# Fitting a minibinder to a DUF1858 domain

The binder covers a largely helical surface of a DUF1858 domain-containing protein, where phenylalanine, methionine and tyrosine side chains lie among charged ones. It is an 89-residue minibinder that presents mainly its first two helices.

Target: MPKITKDTTLAEILKYSEAEKILAKYNLPCLGCPFAKFEMENLKIGEVCKMYNIDLKNLLKELNKIYSK

Starting binder: SLSEEFRIKMIELYFKLYLSMEEPDSEAIMREAAMRLALYAEGDERLIERAMREARRRLSREQKRVWREHGGRFLRFIREELEEYRRRQ

Co-folded model of the target and the binder:
Amino acid sequence: MPKITKDTTLAEILKYSEAEKILAKYNLPCLGCPFAKFEMENLKIGEVCKMYNIDLKNLLKELNKIYSK
Amino acid sequence: SLSEEFRIKMIELYFKLYLSMEEPDSEAIMREAAMRLALYAEGDERLIERAMREARRRLSREQKRVWREHGGRFLRFIREELEEYRRRQ
């Protein structure tokens, strides 16, 4: 599994079901809202974190810890 | 913070996405779109006006119809979301 970086899209991260719980823990935007599909497919996690002032470093650490095998 | 050029591009993008939605008369959809415009504008109504003016030069026939029919109400939601953004600052 490739390492998750600031340039990884939300869609790639959300292929892994445990990722949703981690993203929700960091208060990422509503995944069920009318623009969610576009945002998941086109926005990178780094862009989302910068926009919503989310702790990118810790988020990436948690995501990569779960998927490092 | 994000560059002005990037913010204008995102405002144009969400504006055009709204005009392409299946239910452009939905208040929920209008508000979600308006919130994103206000967020990328960082509360600056003039940036939204500029971005929308540029986007309107290249709208499809269907997008133009949606703007004519629903644009007045959408502008009200934009004003509300701008006020909400500024209040939270």
């Amino acid at each position: 599994m490739p390492k998750i970086t600031k340039d990884t899209t939300l869609a790639e991260i959300l292929k892994y079901s445990e990722a949703e719980k981690i993203l929700a823990k960091y208060n990422l935007p509503c995944l069920g809202c009318p623009f969610a599909k576009f945002e998941m497919e086109n926005l990178k996690i780094g862009e989302v974190c910068k926009m919503y002032n989310i702790d990118l470093k810790n988020l990436l650490k948690e995501l990569n810890k779960i998927y490092s095998k | 913070s994000l560059s002005e050029e990037f913010r204008i591009k995102m405002i144009e993008l969400y504006f055009k996405l709204y005009l392409s939605m299946e239910e452009p008369d939905s208040e929920a959809i209008m508000r979600e779109a308006a919130m994103r415009l206000a967020l990328y504008a960082e509360g600056d109504e003039r940036l939204i006006e500029r971005a929308m003016r540029e986007a309107r030069r290249r709208l499809s026939r269907e997008q133009k119809r949606v703007w004519r029919e629903h644009g007045g109400r959408f502008l009200r939601f934009i004003r509300e979301e701008l006020e909400e953004y500024r209040r939270r600052q």

Binding is judged here from the interfaces of predicted structures, so poses and outcomes alike are computed, not measured. Each step applies swaps to the reference, the best binder so far, which is initially the starting design.

## Step 1: Y14F, R36E, L39Q

Binder Y14, on helix 1, touches target F35 and F38 and hydrogen-bonds to target E39. On helix 2, R36 meets target F35 and forms a salt bridge with E39, while L39 rests against target M51 and Y52.

The binder with these swaps is predicted to underperform the reference and has no reliable pose. A likely cause is that target E39 loses both polar partners and faces another negative charge.

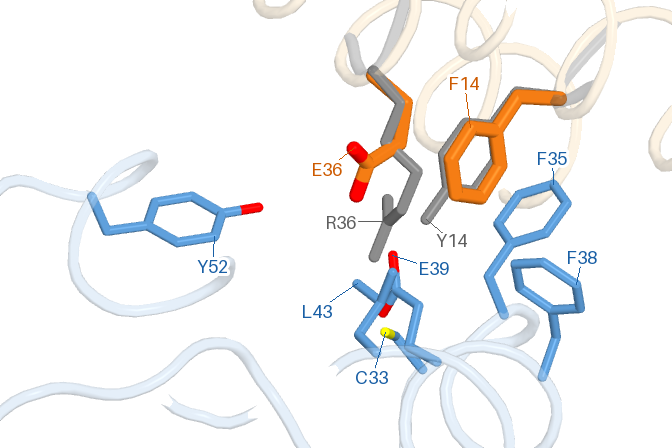
Y14F and R36E overlaid on the earlier pose near target F35, F38 and E39, with old side chains gray, new ones orange and target residues blue. In every panel, a dashed line is a polar contact in that particular model; the text follows the consensus of the predictions, so the two can differ.

## Step 2: I29T, A33P

On the binder's second helix, I29 touches target P34 and A33 touches target F35.

Predicted affinity for this pair is compromised, and the placement is uncertain. Proline cannot donate a backbone hydrogen bond and may distort the helix, while threonine offers less nonpolar surface than isoleucine.

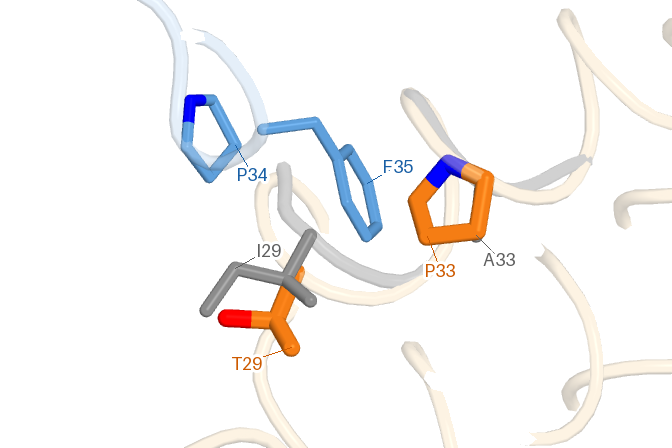
I29T and A33P overlaid on the earlier pose beside target P34 and F35.

## Step 3: M10Y, M21N, R36E

Binder M10, on helix 1, grazes target L43, and M21, in a loop, brushes target P34 and F35. R36 pairs with target E39.

The computed verdict is reduced binding, without a dependable pose. Charge reversal beside target E39 is again a suspect, although the other swaps may contribute.

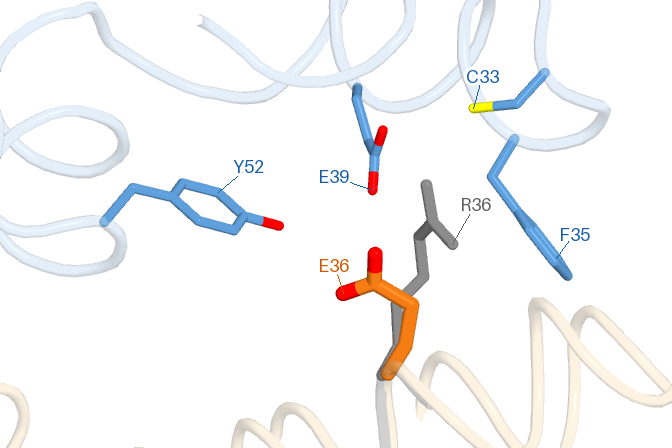
R36E overlaid on the earlier pose near target F35, E39 and Y52.

## Step 4: Y14E, I29V, Y40F

Binder Y14 spans target F35, F38 and E39, I29 meets target P34, and Y40, on helix 2, leans on target M51.

This variant looks like a worse binder than the reference in the prediction, which leaves its position unresolved. Glutamate at binder position 14 probably suits neither the aromatic rings nor the acid beside them.

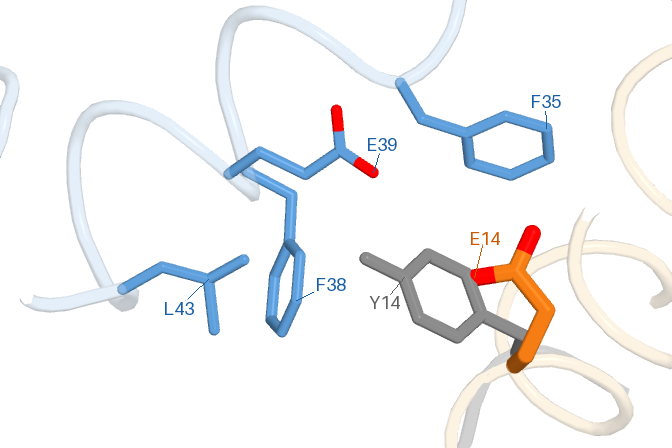
Y14E overlaid on the earlier pose near target F35, F38 and E39.

## Step 5: L13R, Y14M, G72E

Binder L13 lies against target F38, next to Y14 with its ring contacts and hydrogen bond to target E39. G72, on helix 4, has no lasting target contact.

The binder with these swaps is predicted to outbind the reference by a wide margin and takes its place. R13 keeps target F38 and adds a hydrogen bond to target N42. M14 retains both target phenylalanines but gives up E39, and E72 stays off the interface. Binder L2, F6 and M10 gain contacts with target M51, L43 and F38 respectively, while I29 loses target P34.

Arginine can lay its long stem on a ring while its tip reaches a polar partner, and flexible methionine may help the helix settle. Neither swap is tested alone.

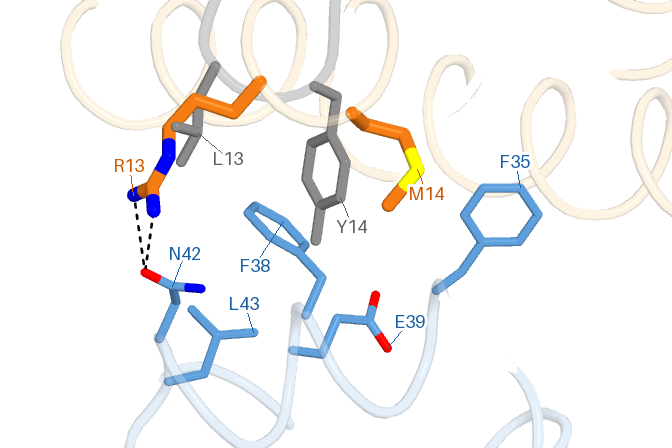
Y14M and L13R near target F35, F38, E39 and N42.

## Step 6: M21H, M35R, R36E

Binder M21 now sits against target P34 and F35, and M35, on helix 2, skims target P29. R36 touches target P29 and F35 while pairing with E39.

Predicted affinity is severely compromised, and no convincing pose emerges. Besides removing the salt bridge, the swaps put polar groups beside nonpolar rings, which may add to the cost.

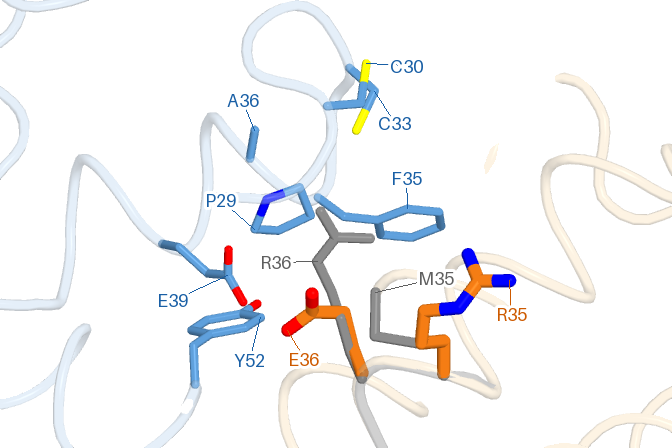
R36E and M35R overlaid on the earlier pose near target P29, F35 and E39.

## Step 7: F6R, R13W, L39M

Binder F6, on helix 1, covers target L43 and M51. R13 links target F38 and N42, and L39 touches target Y52.

The modelled verdict is reduced binding. R6 forms a salt bridge with target E47, and M39 reaches target M51 as well as Y52. However, F6's nonpolar contacts disappear, W13 keeps target F38 without bonding to N42, and binder M10 loses target F38. The new ion pair apparently cannot offset these losses.

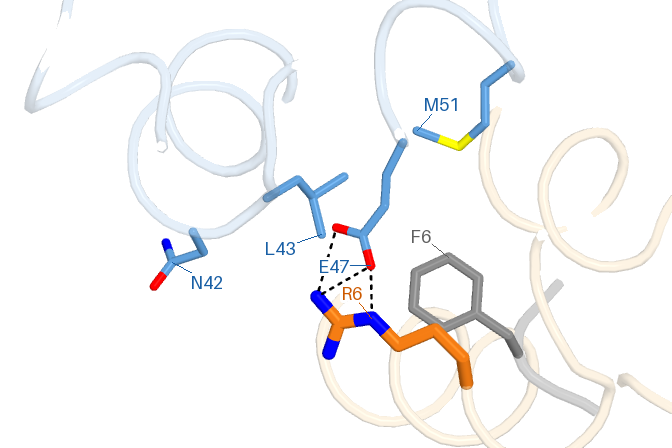
F6R near target L43, E47 and M51.

## Step 8: M35L, L39A

Binder M35 only just reaches target P29, while L39, a helical turn away, meets target Y52.

This variant looks like a better binder in the prediction and becomes the reference. L35 settles against target P29, A39 still touches target Y52, and binder R36 gains a hydrogen bond to the backbone of target C30. The smaller alanine may let helix 2 sit closer, though leucine could share the credit.

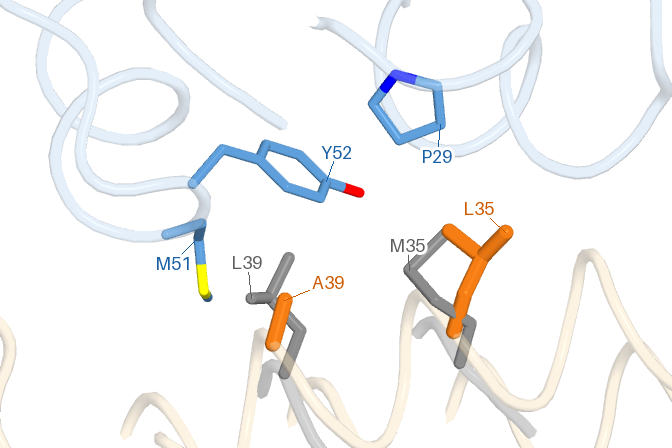
L39A and M35L beside target P29, M51 and Y52.

## Step 9: R13Y, A39V

Binder R13 contacts target F38 and hydrogen-bonds to N42, and A39 lies against target Y52.

The binder with this pair is expected to underperform the reference. Y13 keeps only target F38. V39 adds target M51 and binder Y40 gains target F38, but binder L2 and F6 lose contacts around target K50, M51 and L43. The missing hydrogen bond may matter, or branched valine may shift the helices.

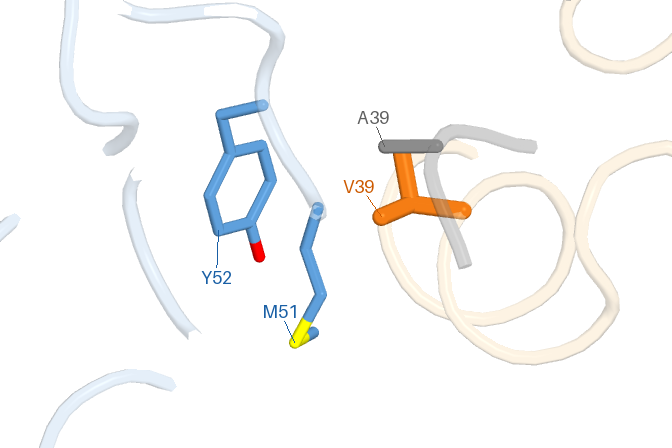
A39V beside target M51 and Y52.

## Step 10: S1R, R13A, A39G

Binder S1, at the chain's start, brushes target K50. R13 engages target F38 and N42, and A39 meets target Y52.

Computed affinity is sharply compromised, with no trustworthy pose. Alanine lacks arginine's reach, glycine tends to loosen helices, and R1 may repel target K50. Any of these could contribute.

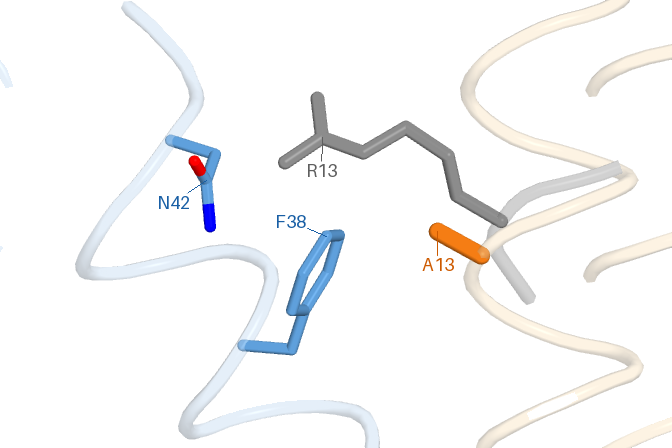
R13A near target F38 and N42.

## Step 11: M10L, L35I, E42Y

Binder M10 nestles among target F38, L43 and M51, and L35 touches target P29. E42, in the loop after helix 2, has no persistent target partner.

The predicted verdict is improved binding, making this the reference. L10 keeps all three partners, I35 only grazes target P29 and Y52, and Y42 lies against target K50 and M51. Binder S1 gains a backbone hydrogen bond to target E47, R36 fits against target E39, and A39 reaches target M51, which binder L2 and F6 release. The added aromatic surface of Y42 is a plausible contributor, though its effect is not isolated.

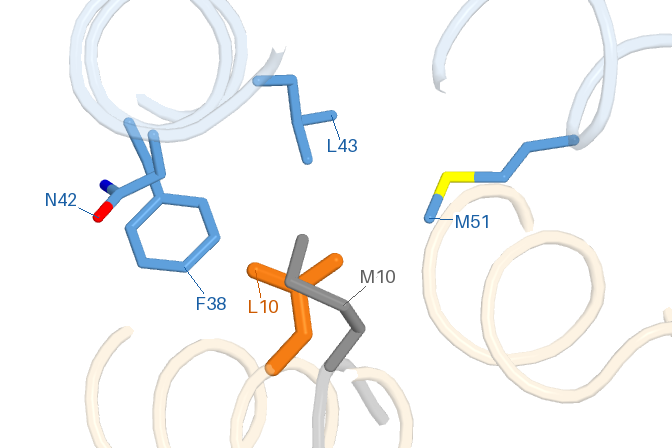
M10L among target F38, L43 and M51.

## Step 12: L17V, E32F, Y40R

Binder L17, on helix 1, touches target F35 and F38, and E32, on helix 2, flanks target F35. Y40 now meets target F38, E39 and M51, hydrogen-bonding to E39.

This variant looks like a much worse binder in the model, and its pose is unreliable. Valine may fall short of the rings, phenylalanine may crowd them, and arginine may poorly replace tyrosine's broad face despite the nearby acid.

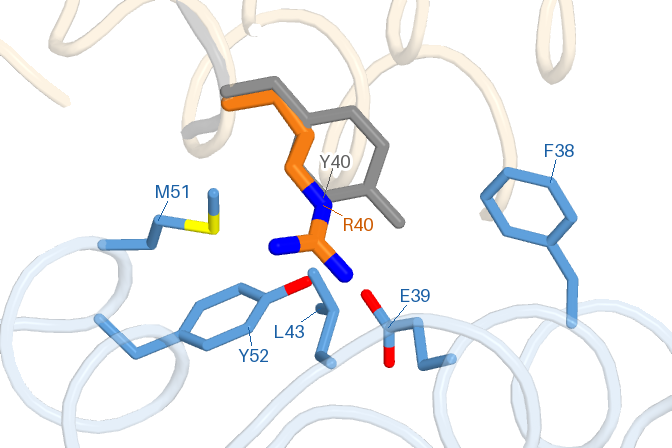
Y40R overlaid on the earlier pose near target F38, E39 and M51.

## Step 13: F6S, R13E, L17K

Binder F6 touches target L43 and E47, R13 engages target F38 and N42, and L17 adjoins both target phenylalanines.

The binder with these swaps is predicted to fall behind the reference. E13 and K17 keep their ring contacts, but the bond to target N42 goes and S6 makes no stable contact. Binder S1 and L2 lose target E47 and K50, although Y85 gains target M51. The binder's N-terminal end seems to lose its grip, and charges beside the rings may also be costly.

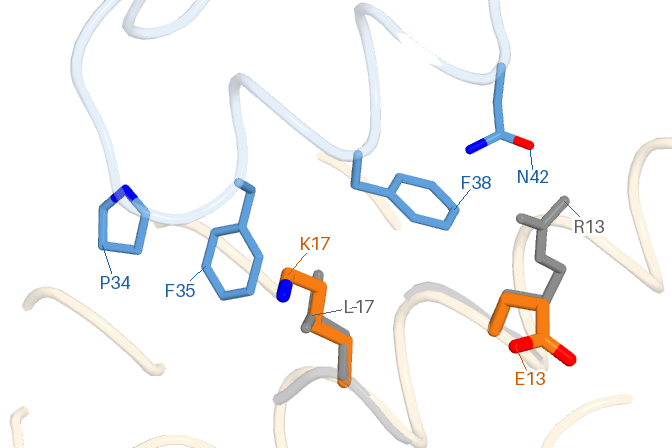
L17K and R13E near target F35, F38 and N42.

## Step 14: M14L, I29V, I35F

Binder M14 rests on target F35 and F38, I29 touches target F35, and I35 lightly meets target P29 and Y52.

Predicted affinity is compromised. L14 and V29 keep the same partners, and binder F35 makes fuller contact with target P29 and Y52. The contacts do not explain the decline.

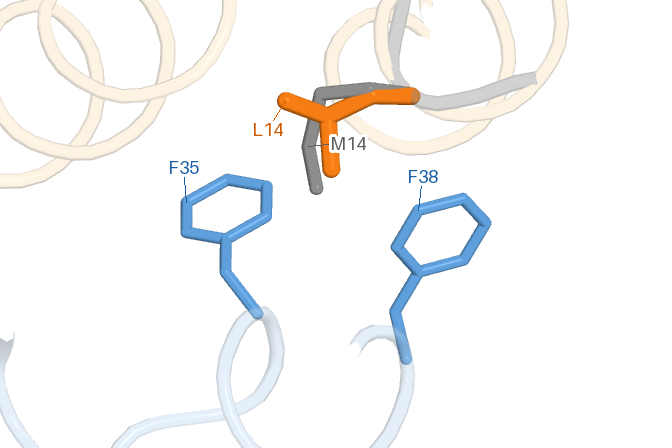
M14L against target F35 and F38.

## Step 15: I35L, R36Y, Y40H

Binder I35 skims target P29 and Y52. R36 and Y40 both make polar bonds to target E39 amid nonpolar contacts, and R36 also bonds to the target's C30 backbone.

The computed verdict is greatly reduced binding, with no credible placement. Leucine at binder position 35 was accommodated earlier, so replacing both partners of target E39 is the likelier cause.

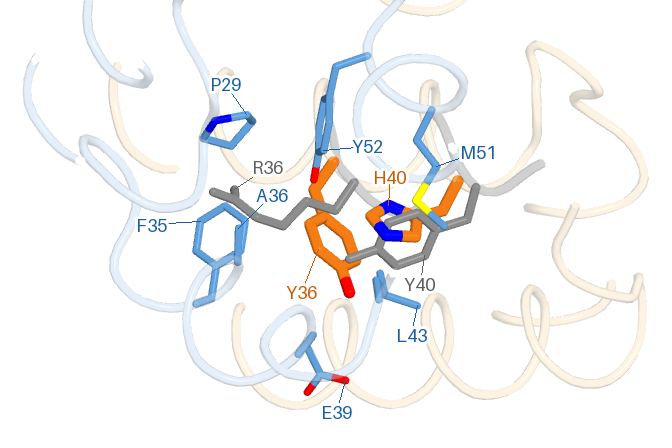
R36Y and Y40H near target F35, E39 and M51.

## Step 16: R7T, M14S, I35Q

Binder R7, on helix 1, grazes target M51. M14 covers target F35 and F38, and I35 brushes target P29 and Y52.

This variant looks far weaker than the reference in the prediction, with its pose in doubt. Small, polar serine probably leaves the target's phenylalanines poorly covered, and glutamine may suit the neighbouring nonpolar patch less than isoleucine.

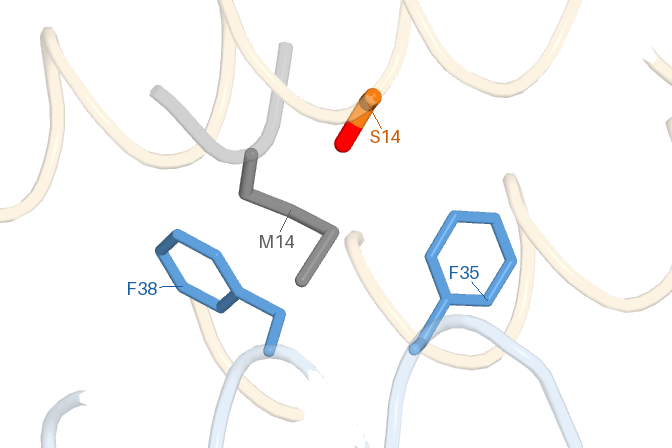
M14S overlaid on the earlier pose beside target F35 and F38.

## What this target wants from a binder

The best design comes from step 11 and carries M10L, L13R, Y14M, M35I, L39A, E42Y and G72E. Its modelled interface is confident, and its predicted binding is far better than the start's.

Final binder: SLSEEFRIKLIERMFKLYLSMEEPDSEAIMREAAIRLAAYAYGDERLIERAMREARRRLSREQKRVWREHGERFLRFIREELEEYRRRQ

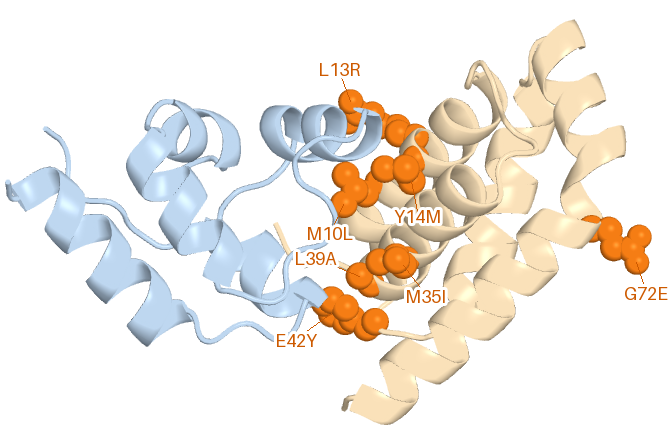
The final complex, with the target pale blue, the binder pale orange and side chains that differ from the start as orange spheres.

Because swaps come in groups, individual preferences remain inferences. The predictions favor nonpolar cover for target F35 and F38, centered on binder M14 and L17 and supported by L10, M21, I29 and A33. Binder F6 and L10 extend that cover to target L43, while A39, Y40 and Y42 surround target M51. Binder position 39 fares best with alanine, and position 35 with leucine or isoleucine.

The predictions also favor two arginines that combine packing with polar bonds. Binder R13 serves target F38 and N42, and R36 joins Y40 at target E39 while reaching the target's C30 backbone. Every variant replacing either arginine is predicted to bind worse.

The changes to avoid, on this computed evidence, are acids facing target E39, small or polar replacements for the nonpolar cover, and proline or glycine in the contacting stretch of helix 2.